The target is the sulfurtransferase TusA.

Target sequence: MRHVVDARGSFCPGPITELIKTYRKAQPGDEIELLATDPAAKSDVAAWAAKSKNEVVEVKEEQGYIRIVIRVTPKGG

Starting minibinder sequence: QNIIEIGVERAKARIRAANDDDDDDDDDAFDAKLDKYARIIEETAVEVAAEDASGGFSEEEKRELHRRIFMNMLDYILELLN

Predicted structure:
Amino acid sequence: MRHVVDARGSFCPGPITELIKTYRKAQPGDEIELLATDPAAKSDVAAWAAKSKNEVVEVKEEQGYIRIVIRVTPKGG
Amino acid sequence: QNIIEIGVERAKARIRAANDDDDDDDDDAFDAKLDKYARIIEETAVEVAAEDASGGFSEEEKRELHRRIFMNMLDYILELLN
Repeated sequence: MRHVVDARGSFCPGPITELIKTYRKAQPGDEIELLATDPAAKSDVAAWAAKSKNEVVEVKEEQGYIRIVIRVTPKGG
Repeated sequence: QNIIEIGVERAKARIRAANDDDDDDDDDAFDAKLDKYARIIEETAVEVAAEDASGGFSEEEKRELHRRIFMNMLDYILELLN
């Protein structure tokens, strides 16, 4: 299943907190598509994914925003 | 010494104090707790910026300080909410 998180128009921590709220409801193997305009969102999501051991599978720059796709992986069990 | 470290430790202490009053463990509480922690971190970042003797922070610098403190606290926050 793919979840969409529209965080355009917000700055940190908004994109990350909304991502986390969606992530906790997701199942392993789900994808989360984050839409963001905060220029720090790419690096913030990468840092979150590394800490939570999830995978960034796509980063695409659109017109006026960035689309980041994360694959939810099992959290050590 | 390090303004980010000061902010992180102060925010952690405030979050610990806030958690002593909270005994709700259901799923609806997760989102509310995350938002509460984010608010505490934001308020702490504002204080640390105002206390810095180096001069005034621009709005962009305040936003970056807030971001750095929040992102340094991710492991701690996720552990608390787990």

All structures and effects on binding described here were predicted by computation, and none was measured in the laboratory.

## Variant 1: positions 27, 74 and 82

Binder aspartate 27 and leucine 74 were both changed to lysine, and asparagine 82 to tyrosine. Asp27 had formed a salt bridge and a backbone hydrogen bond with target Arg24, Leu74 had rested against target Trp48 and Lys51, and Asn82 had no steady partner.

The predicted effect was negative, so the starting design remained the parent. Lys27 and Tyr82 only grazed Arg24, while Lys74 kept Trp48 but lost Lys51. Placing lysines near positive target side chains was probably unfavorable.

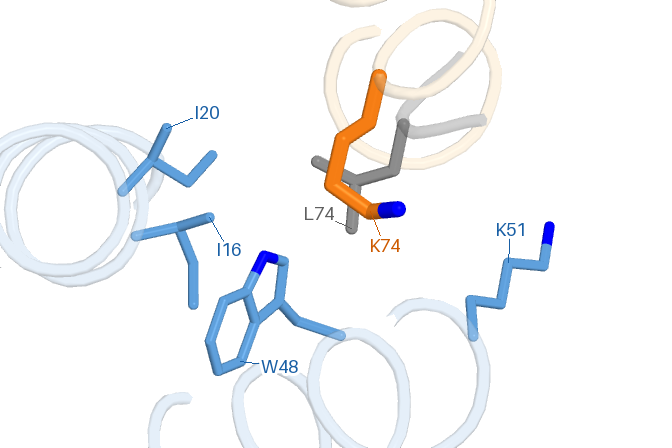
Leucine 74 to lysine, with the old side chain in gray, the new one in orange, and target Ile16, Ile20, Trp48 and Lys51 in blue. In every panel, a dashed line is a polar contact in that particular model; the text goes by what most predictions agree on, which may be fewer bonds.

## Variant 2: positions 63 and 67

Arginine 63 was changed to tryptophan and arginine 67 to phenylalanine. Arg63 had touched target Phe11, while Arg67 had lain against target Cys12, Ala40 and Asp44, forming a salt bridge with the last.

The pair was expected to reduce affinity. Both rings reached Cys12, and Phe67 still met Asp44 but could not pair with its charge. Binder Met71 shifted from Cys12 and Asp44 to target Trp48, and binder Leu78 left target Ile20. Aromatic bulk apparently could not replace the arginines' interactions.

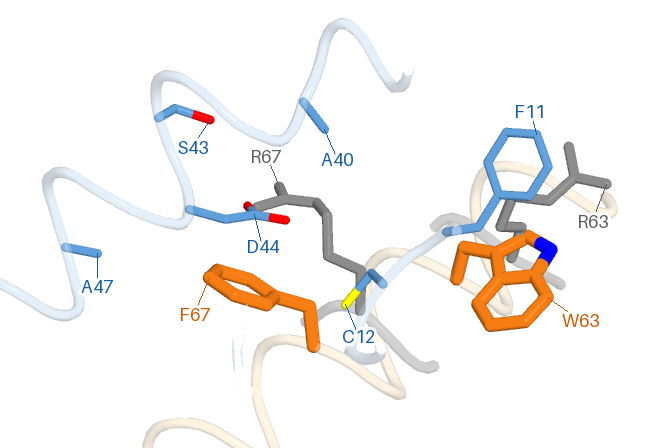
Arginine 67 to phenylalanine and arginine 63 to tryptophan, near target Phe11, Cys12 and Asp44.

## Variant 3: positions 30 and 71

This variant changed phenylalanine 30 to tyrosine and methionine 71 to histidine. Phe30 had covered target Ile20 and Arg24, and Met71 had contacted target Cys12 and Asp44.

The modelled interface deteriorated. Tyr30 kept both partners, but His71 traded its own for target Ala47, and binder Phe70 exchanged target Thr17 for Cys12. Histidine may have fitted less well than flexible methionine, though neither change was tested alone.

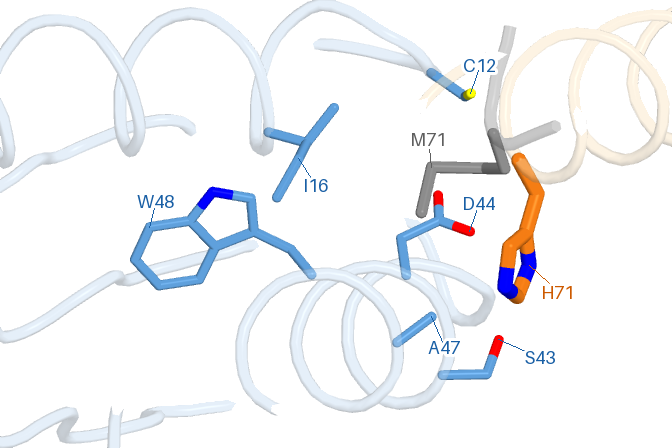
Methionine 71 to histidine, near target Cys12, Asp44 and Ala47.

## Variant 4: positions 4 and 27

Isoleucine 4, which had no lasting target contact, was changed to valine, and aspartate 27, the partner of target Arg24, to proline.

The result was predicted to be neutral, and the parent was kept. Val4 stayed off the target and Pro27 only brushed Arg24, suggesting that this salt bridge contributed little.

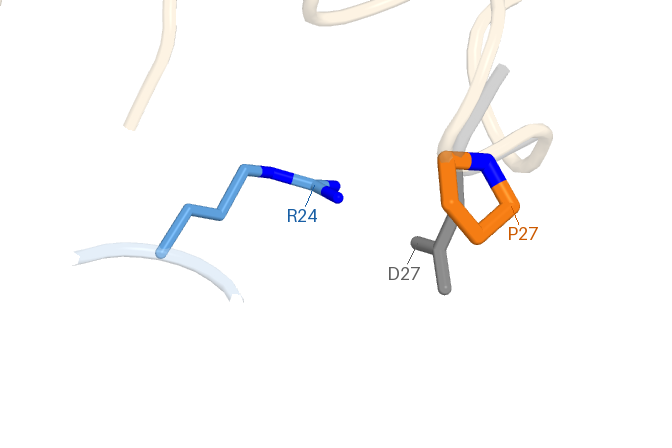
Aspartate 27 to proline, beside target Arg24.

## Variant 5: positions 27 and 54

Aspartate 27, beside target Arg24, was again changed to proline, this time with serine 54 to glycine in a loop outside the interface.

The changes were predicted to be tolerated, without a gain, and were not carried forward. Pro27 retained the backbone hydrogen bond to Arg24, and Gly54 made no contact. Again, the charge at position 27 seemed dispensable.

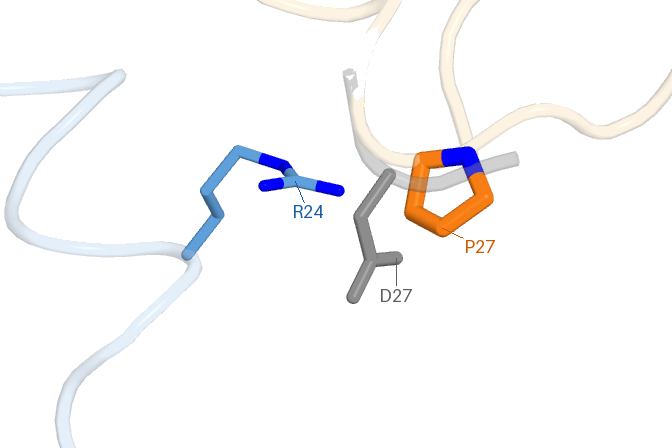
Aspartate 27 to proline in variant 5, with target Arg24.

## Variant 6: positions 30 and 70

Phenylalanine 30 was changed to leucine and phenylalanine 70 to alanine. The first ring had lain on target Ile20 and Arg24, the second across target Pro13, Ile16 and Thr17.

This was predicted to be deleterious. Leu30 held only Arg24 and Ala70 lost all steady contact, although binder Asp31 gained a salt bridge to target Lys25. The smaller side chains probably left nonpolar target surface uncovered.

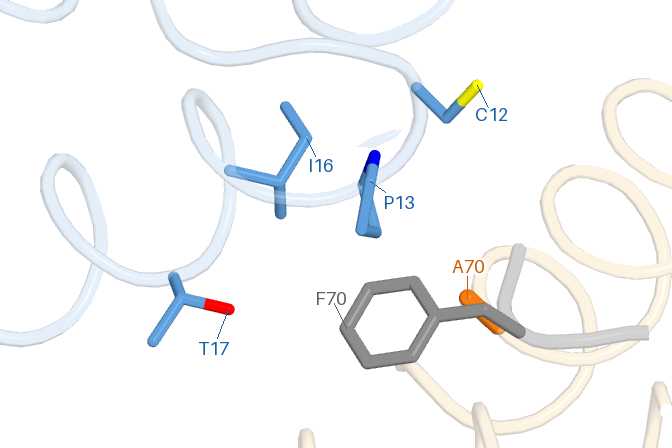
Phenylalanine 70 to alanine, opposite target Pro13, Ile16 and Thr17.

## Variant 7: positions 34 and 63

Leucine 34 and arginine 63 were each changed to lysine. Leu34 had nestled among target Thr17, Ile20 and Lys21, and Arg63 had met target Phe11.

The modelled interface deteriorated sharply. Neither lysine engaged the target, and binder Phe30 and Asp31 lost their respective contacts with Ile20 and Lys21. A positive charge likely suited leucine's site poorly, especially beside Lys21, while Lys63 lacked the flat guanidinium group that lets arginine lie against a ring.

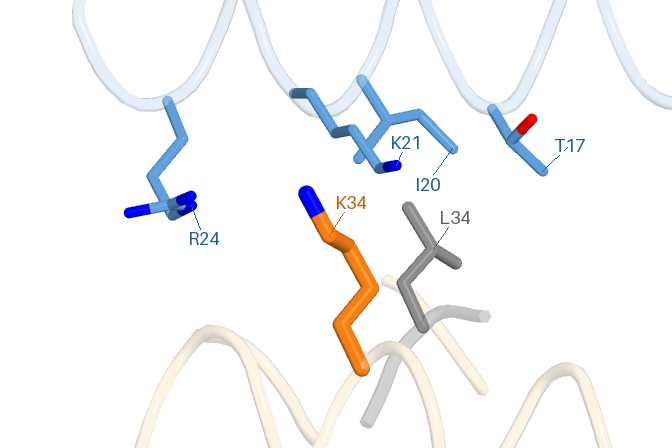
Leucine 34 to lysine, with target Thr17, Ile20, Lys21 and Arg24.

## Variant 8: positions 30, 63 and 75

The changes were phenylalanine 30 to aspartate, arginine 63 to tryptophan and aspartate 75 to glutamate. On the target, Phe30 had touched Ile20 and Arg24, Arg63 had touched Phe11, and Asp75 had formed a salt bridge with Lys51.

The predicted effect was negative. Asp30 gained a salt bridge with Arg24 but lost Ile20, Trp63 merely skimmed target Cys12, and Glu75 met Lys51 without a salt bridge. The new ion pair apparently did not make up for these losses.

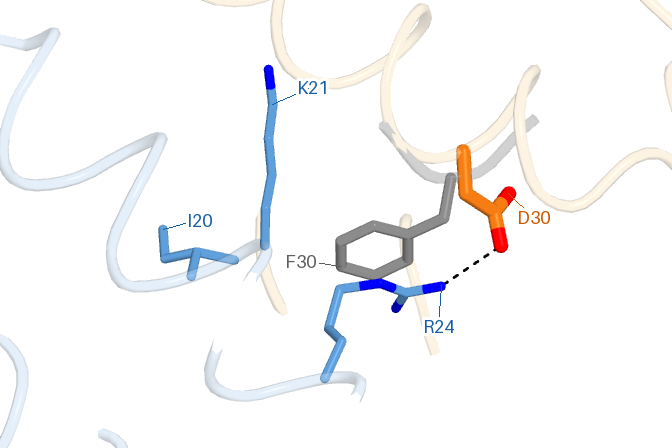
Phenylalanine 30 to aspartate, near target Ile20, Lys21 and Arg24.

## Variant 9: positions 3, 25 and 33

Isoleucine 3 was changed to leucine, aspartate 25 to threonine and lysine 33 to glutamine. None had steadily touched the target.

The set was predicted to be neutral and was not kept. The new residues also stayed clear of the target, which probably explains the outcome. A salt bridge between binder Asp31 and target Lys25 appeared without evident benefit.

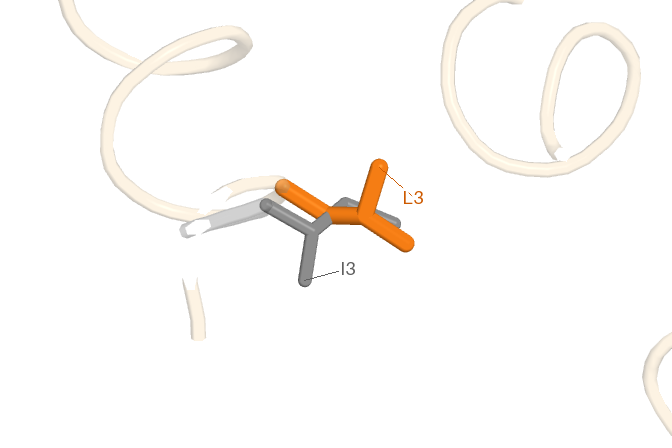
Isoleucine 3 to leucine, with no target residue near enough to draw.

## Variant 10: positions 19 and 75

Asparagine 19, outside the interface, was changed to histidine, and aspartate 75, the salt bridge partner of target Lys51, to proline.

The pair was expected to enhance affinity, and this variant became the parent. His19 made no contact, and Pro75 scarcely reached Lys51. Elsewhere, binder Leu74 gained target Ile20, while target Lys25 touched binder Asp27 and formed a salt bridge with binder Asp31. Proline usually disturbs a helix, and here it may have adjusted the third helix to bring Leu74 onto Ile20, although its effect cannot be separated from that of His19.

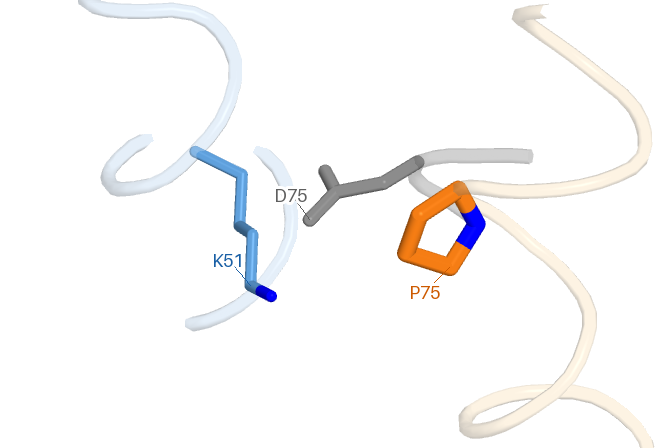
Aspartate 75 to proline, beside target Lys51.

## Variant 11: positions 42, 54 and 66

In the new parent, glutamate 42 was changed to isoleucine, serine 54 to glycine and histidine 66 to arginine. Only His66 had touched the target, at Pro13.

The combination was predicted to be damaging. Ile42 reached Pro13, but Arg66 and Gly54 had no steady partner, and target Cys12 passed from binder Met71 to Phe70. The compact histidine ring may have suited this spot better than a long, charged chain.

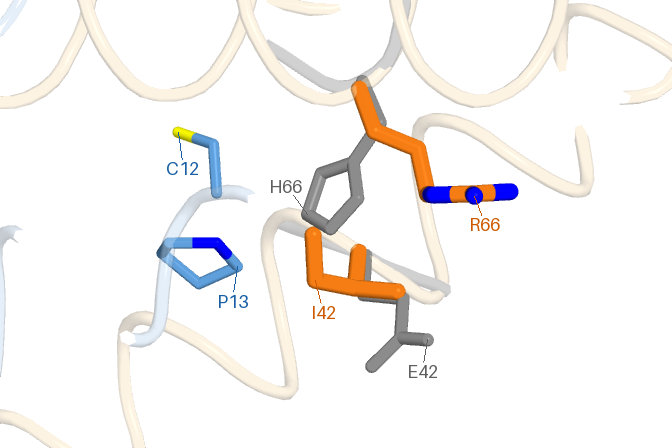
Histidine 66 to arginine and glutamate 42 to isoleucine, near target Cys12 and Pro13.

## Variant 12: positions 3 and 66

Histidine 66, the neighbor of target Pro13, was again changed to arginine, now with isoleucine 3 to leucine away from the interface.

Affinity was expected to fall. Arg66 formed a hydrogen bond to the backbone of target Cys12 but left Pro13, and binder Asp27 lost target Lys25. Since Leu3 made no contact and had been tolerated in variant 9, arginine was the likelier cause.

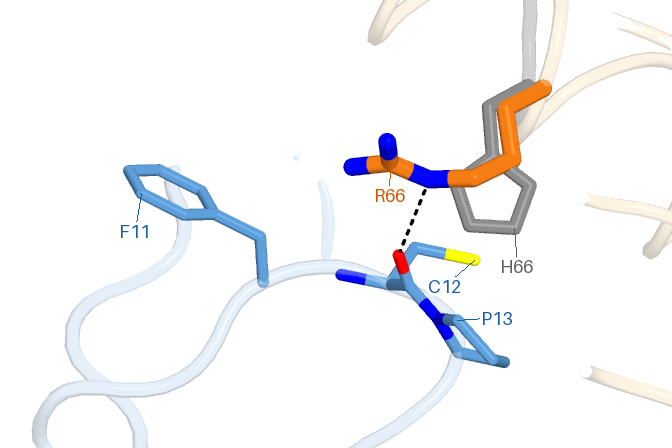
Histidine 66 to arginine, with target Phe11, Cys12 and Pro13.

## Variant 13: positions 18, 53 and 71

Alanine 18 was changed to leucine, alanine 53 to aspartate and methionine 71 to leucine. Of these, only Met71 had met the target, at Cys12 and Asp44.

The modelled interface deteriorated. Leu71 kept Asp44 but lost Cys12, and the other two stayed out of contact. As in variant 3, methionine's unbranched reach may have mattered, though the accompanying changes could have contributed.

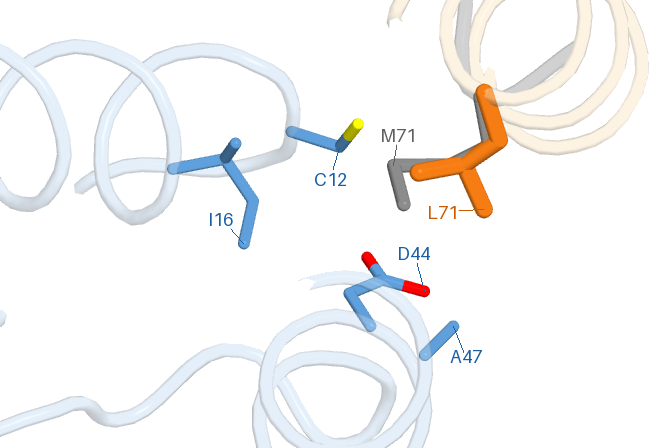
Methionine 71 to leucine, near target Cys12, Ile16, Asp44 and Ala47.

## Variant 14: positions 63 and 78

Arginine 63, which had lain against target Phe11, was changed to glutamine, and leucine 78, which had touched target Ile20, to phenylalanine.

The predicted effect was strongly negative. Gln63 exchanged Phe11 for a hydrogen bond to the backbone of target Cys12. Phe78 kept Ile20 and added target Trp48, but binder Leu74 lost Ile20, binder Met71 lost Cys12, and binder Asp27 lost target Lys25. The larger ring may have crowded its neighbors, compounding the loss of arginine.

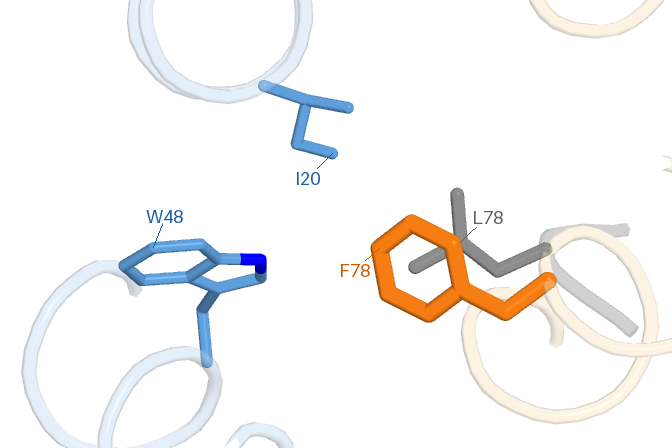
Leucine 78 to phenylalanine, with target Ile20 and Trp48.

## Variant 15: positions 34, 63 and 70

Leucine 34 and phenylalanine 70 were both changed to glutamate, and arginine 63 to leucine. Together they had covered target Phe11, Pro13, Ile16, Thr17, Ile20 and Lys21.

This was predicted to be severely damaging. The binder could not be placed reliably on the target, so no new contacts could be assigned. Burying carboxylates against largely nonpolar surface would plausibly have cost too much in lost hydration.

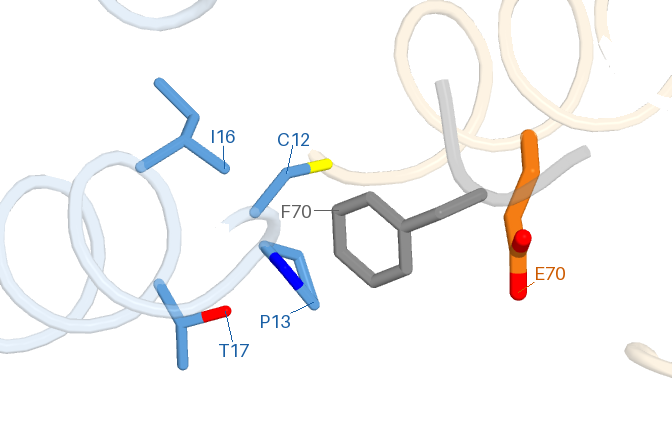
Phenylalanine 70 to glutamate, with target Cys12, Pro13, Ile16 and Thr17.

## Variant 16: positions 20, 46 and 57

Binder aspartate 20 and valine 46 were both changed to arginine, and phenylalanine 57 to leucine. They sat in the first helix, the second helix and a loop, respectively, all without steady target contact.

The set was predicted to be beneficial, and this variant became the parent. None of the new residues engaged the target, and binder Asp27 lost both its salt bridge to target Arg24 and its contact with target Lys25. The contacts do not explain the gain. One possibility is that the arginines favored the fold of this very acidic binder.

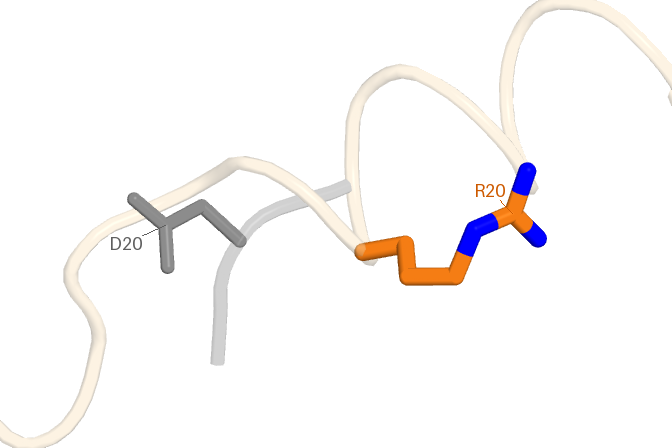
Aspartate 20 to arginine, with the old binder laid onto the new pose and no target residue near enough to draw.

## Variant 17: positions 31, 34 and 63

Aspartate 31 was changed to tyrosine, leucine 34 to threonine and arginine 63 to leucine. On the target, Asp31 had touched Lys21, Leu34 had spanned Thr17, Ile20 and Lys21, and Arg63 had met Phe11.

The changes were expected to reduce affinity greatly. Tyr31 added a hydrogen bond to the backbone of Lys21, but Thr34 kept only Lys21 and Leu63 had no partner. Binder His66 and Leu74 picked up target Pro13 and Trp48, respectively, apparently too little to offset the lost packing.

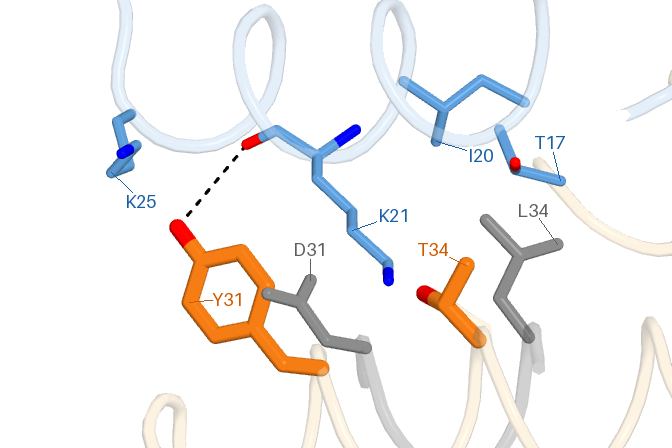
Aspartate 31 to tyrosine and leucine 34 to threonine, near target Thr17, Ile20, Lys21 and Lys25.

## What TusA wants from a binder

The best design was variant 16, which carried His19 and Pro75 from variant 10 along with Arg20, Arg46 and Leu57. Its interface was modelled confidently, and it was predicted to be far better than the start.

Final sequence: QNIIEIGVERAKARIRAAHRDDDDDDDDAFDAKLDKYARIIEETAREVAAEDASGGLSEEEKRELHRRIFMNMLPYILELLN

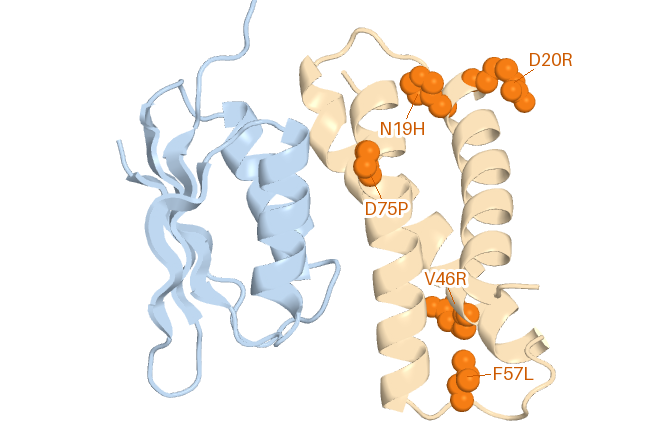
The final complex, with the target in pale blue, the binder in pale orange, and side chains that differ from the start as orange spheres.

The predictions favored a nonpolar center built from the binder's second and third helices. Binder Phe30, Leu34, Leu74 and Leu78 surrounded target Ile20, the ring of binder Phe70 covered target Pro13, Ile16 and Thr17, and flexible binder Met71 reached target Cys12 and Asp44. Around these, binder Arg63 lay against target Phe11, while binder Arg67 and Asp35 formed salt bridges with target Asp44 and Lys21, respectively.

The predictions disfavored variants that shrank or charged the central residues, enlarged Leu78, put arginine at position 66, or replaced Arg63, Arg67 or Met71. Every variant that altered Leu34 fared far worse, although each also lost Arg63, so their roles were never separated. The salt bridges of binder Asp27 and Asp75 appeared expendable, and new polar contacts did not rescue lost packing. Both predicted gains came from keeping the central side chains and changing residues at the rim or outside the interface.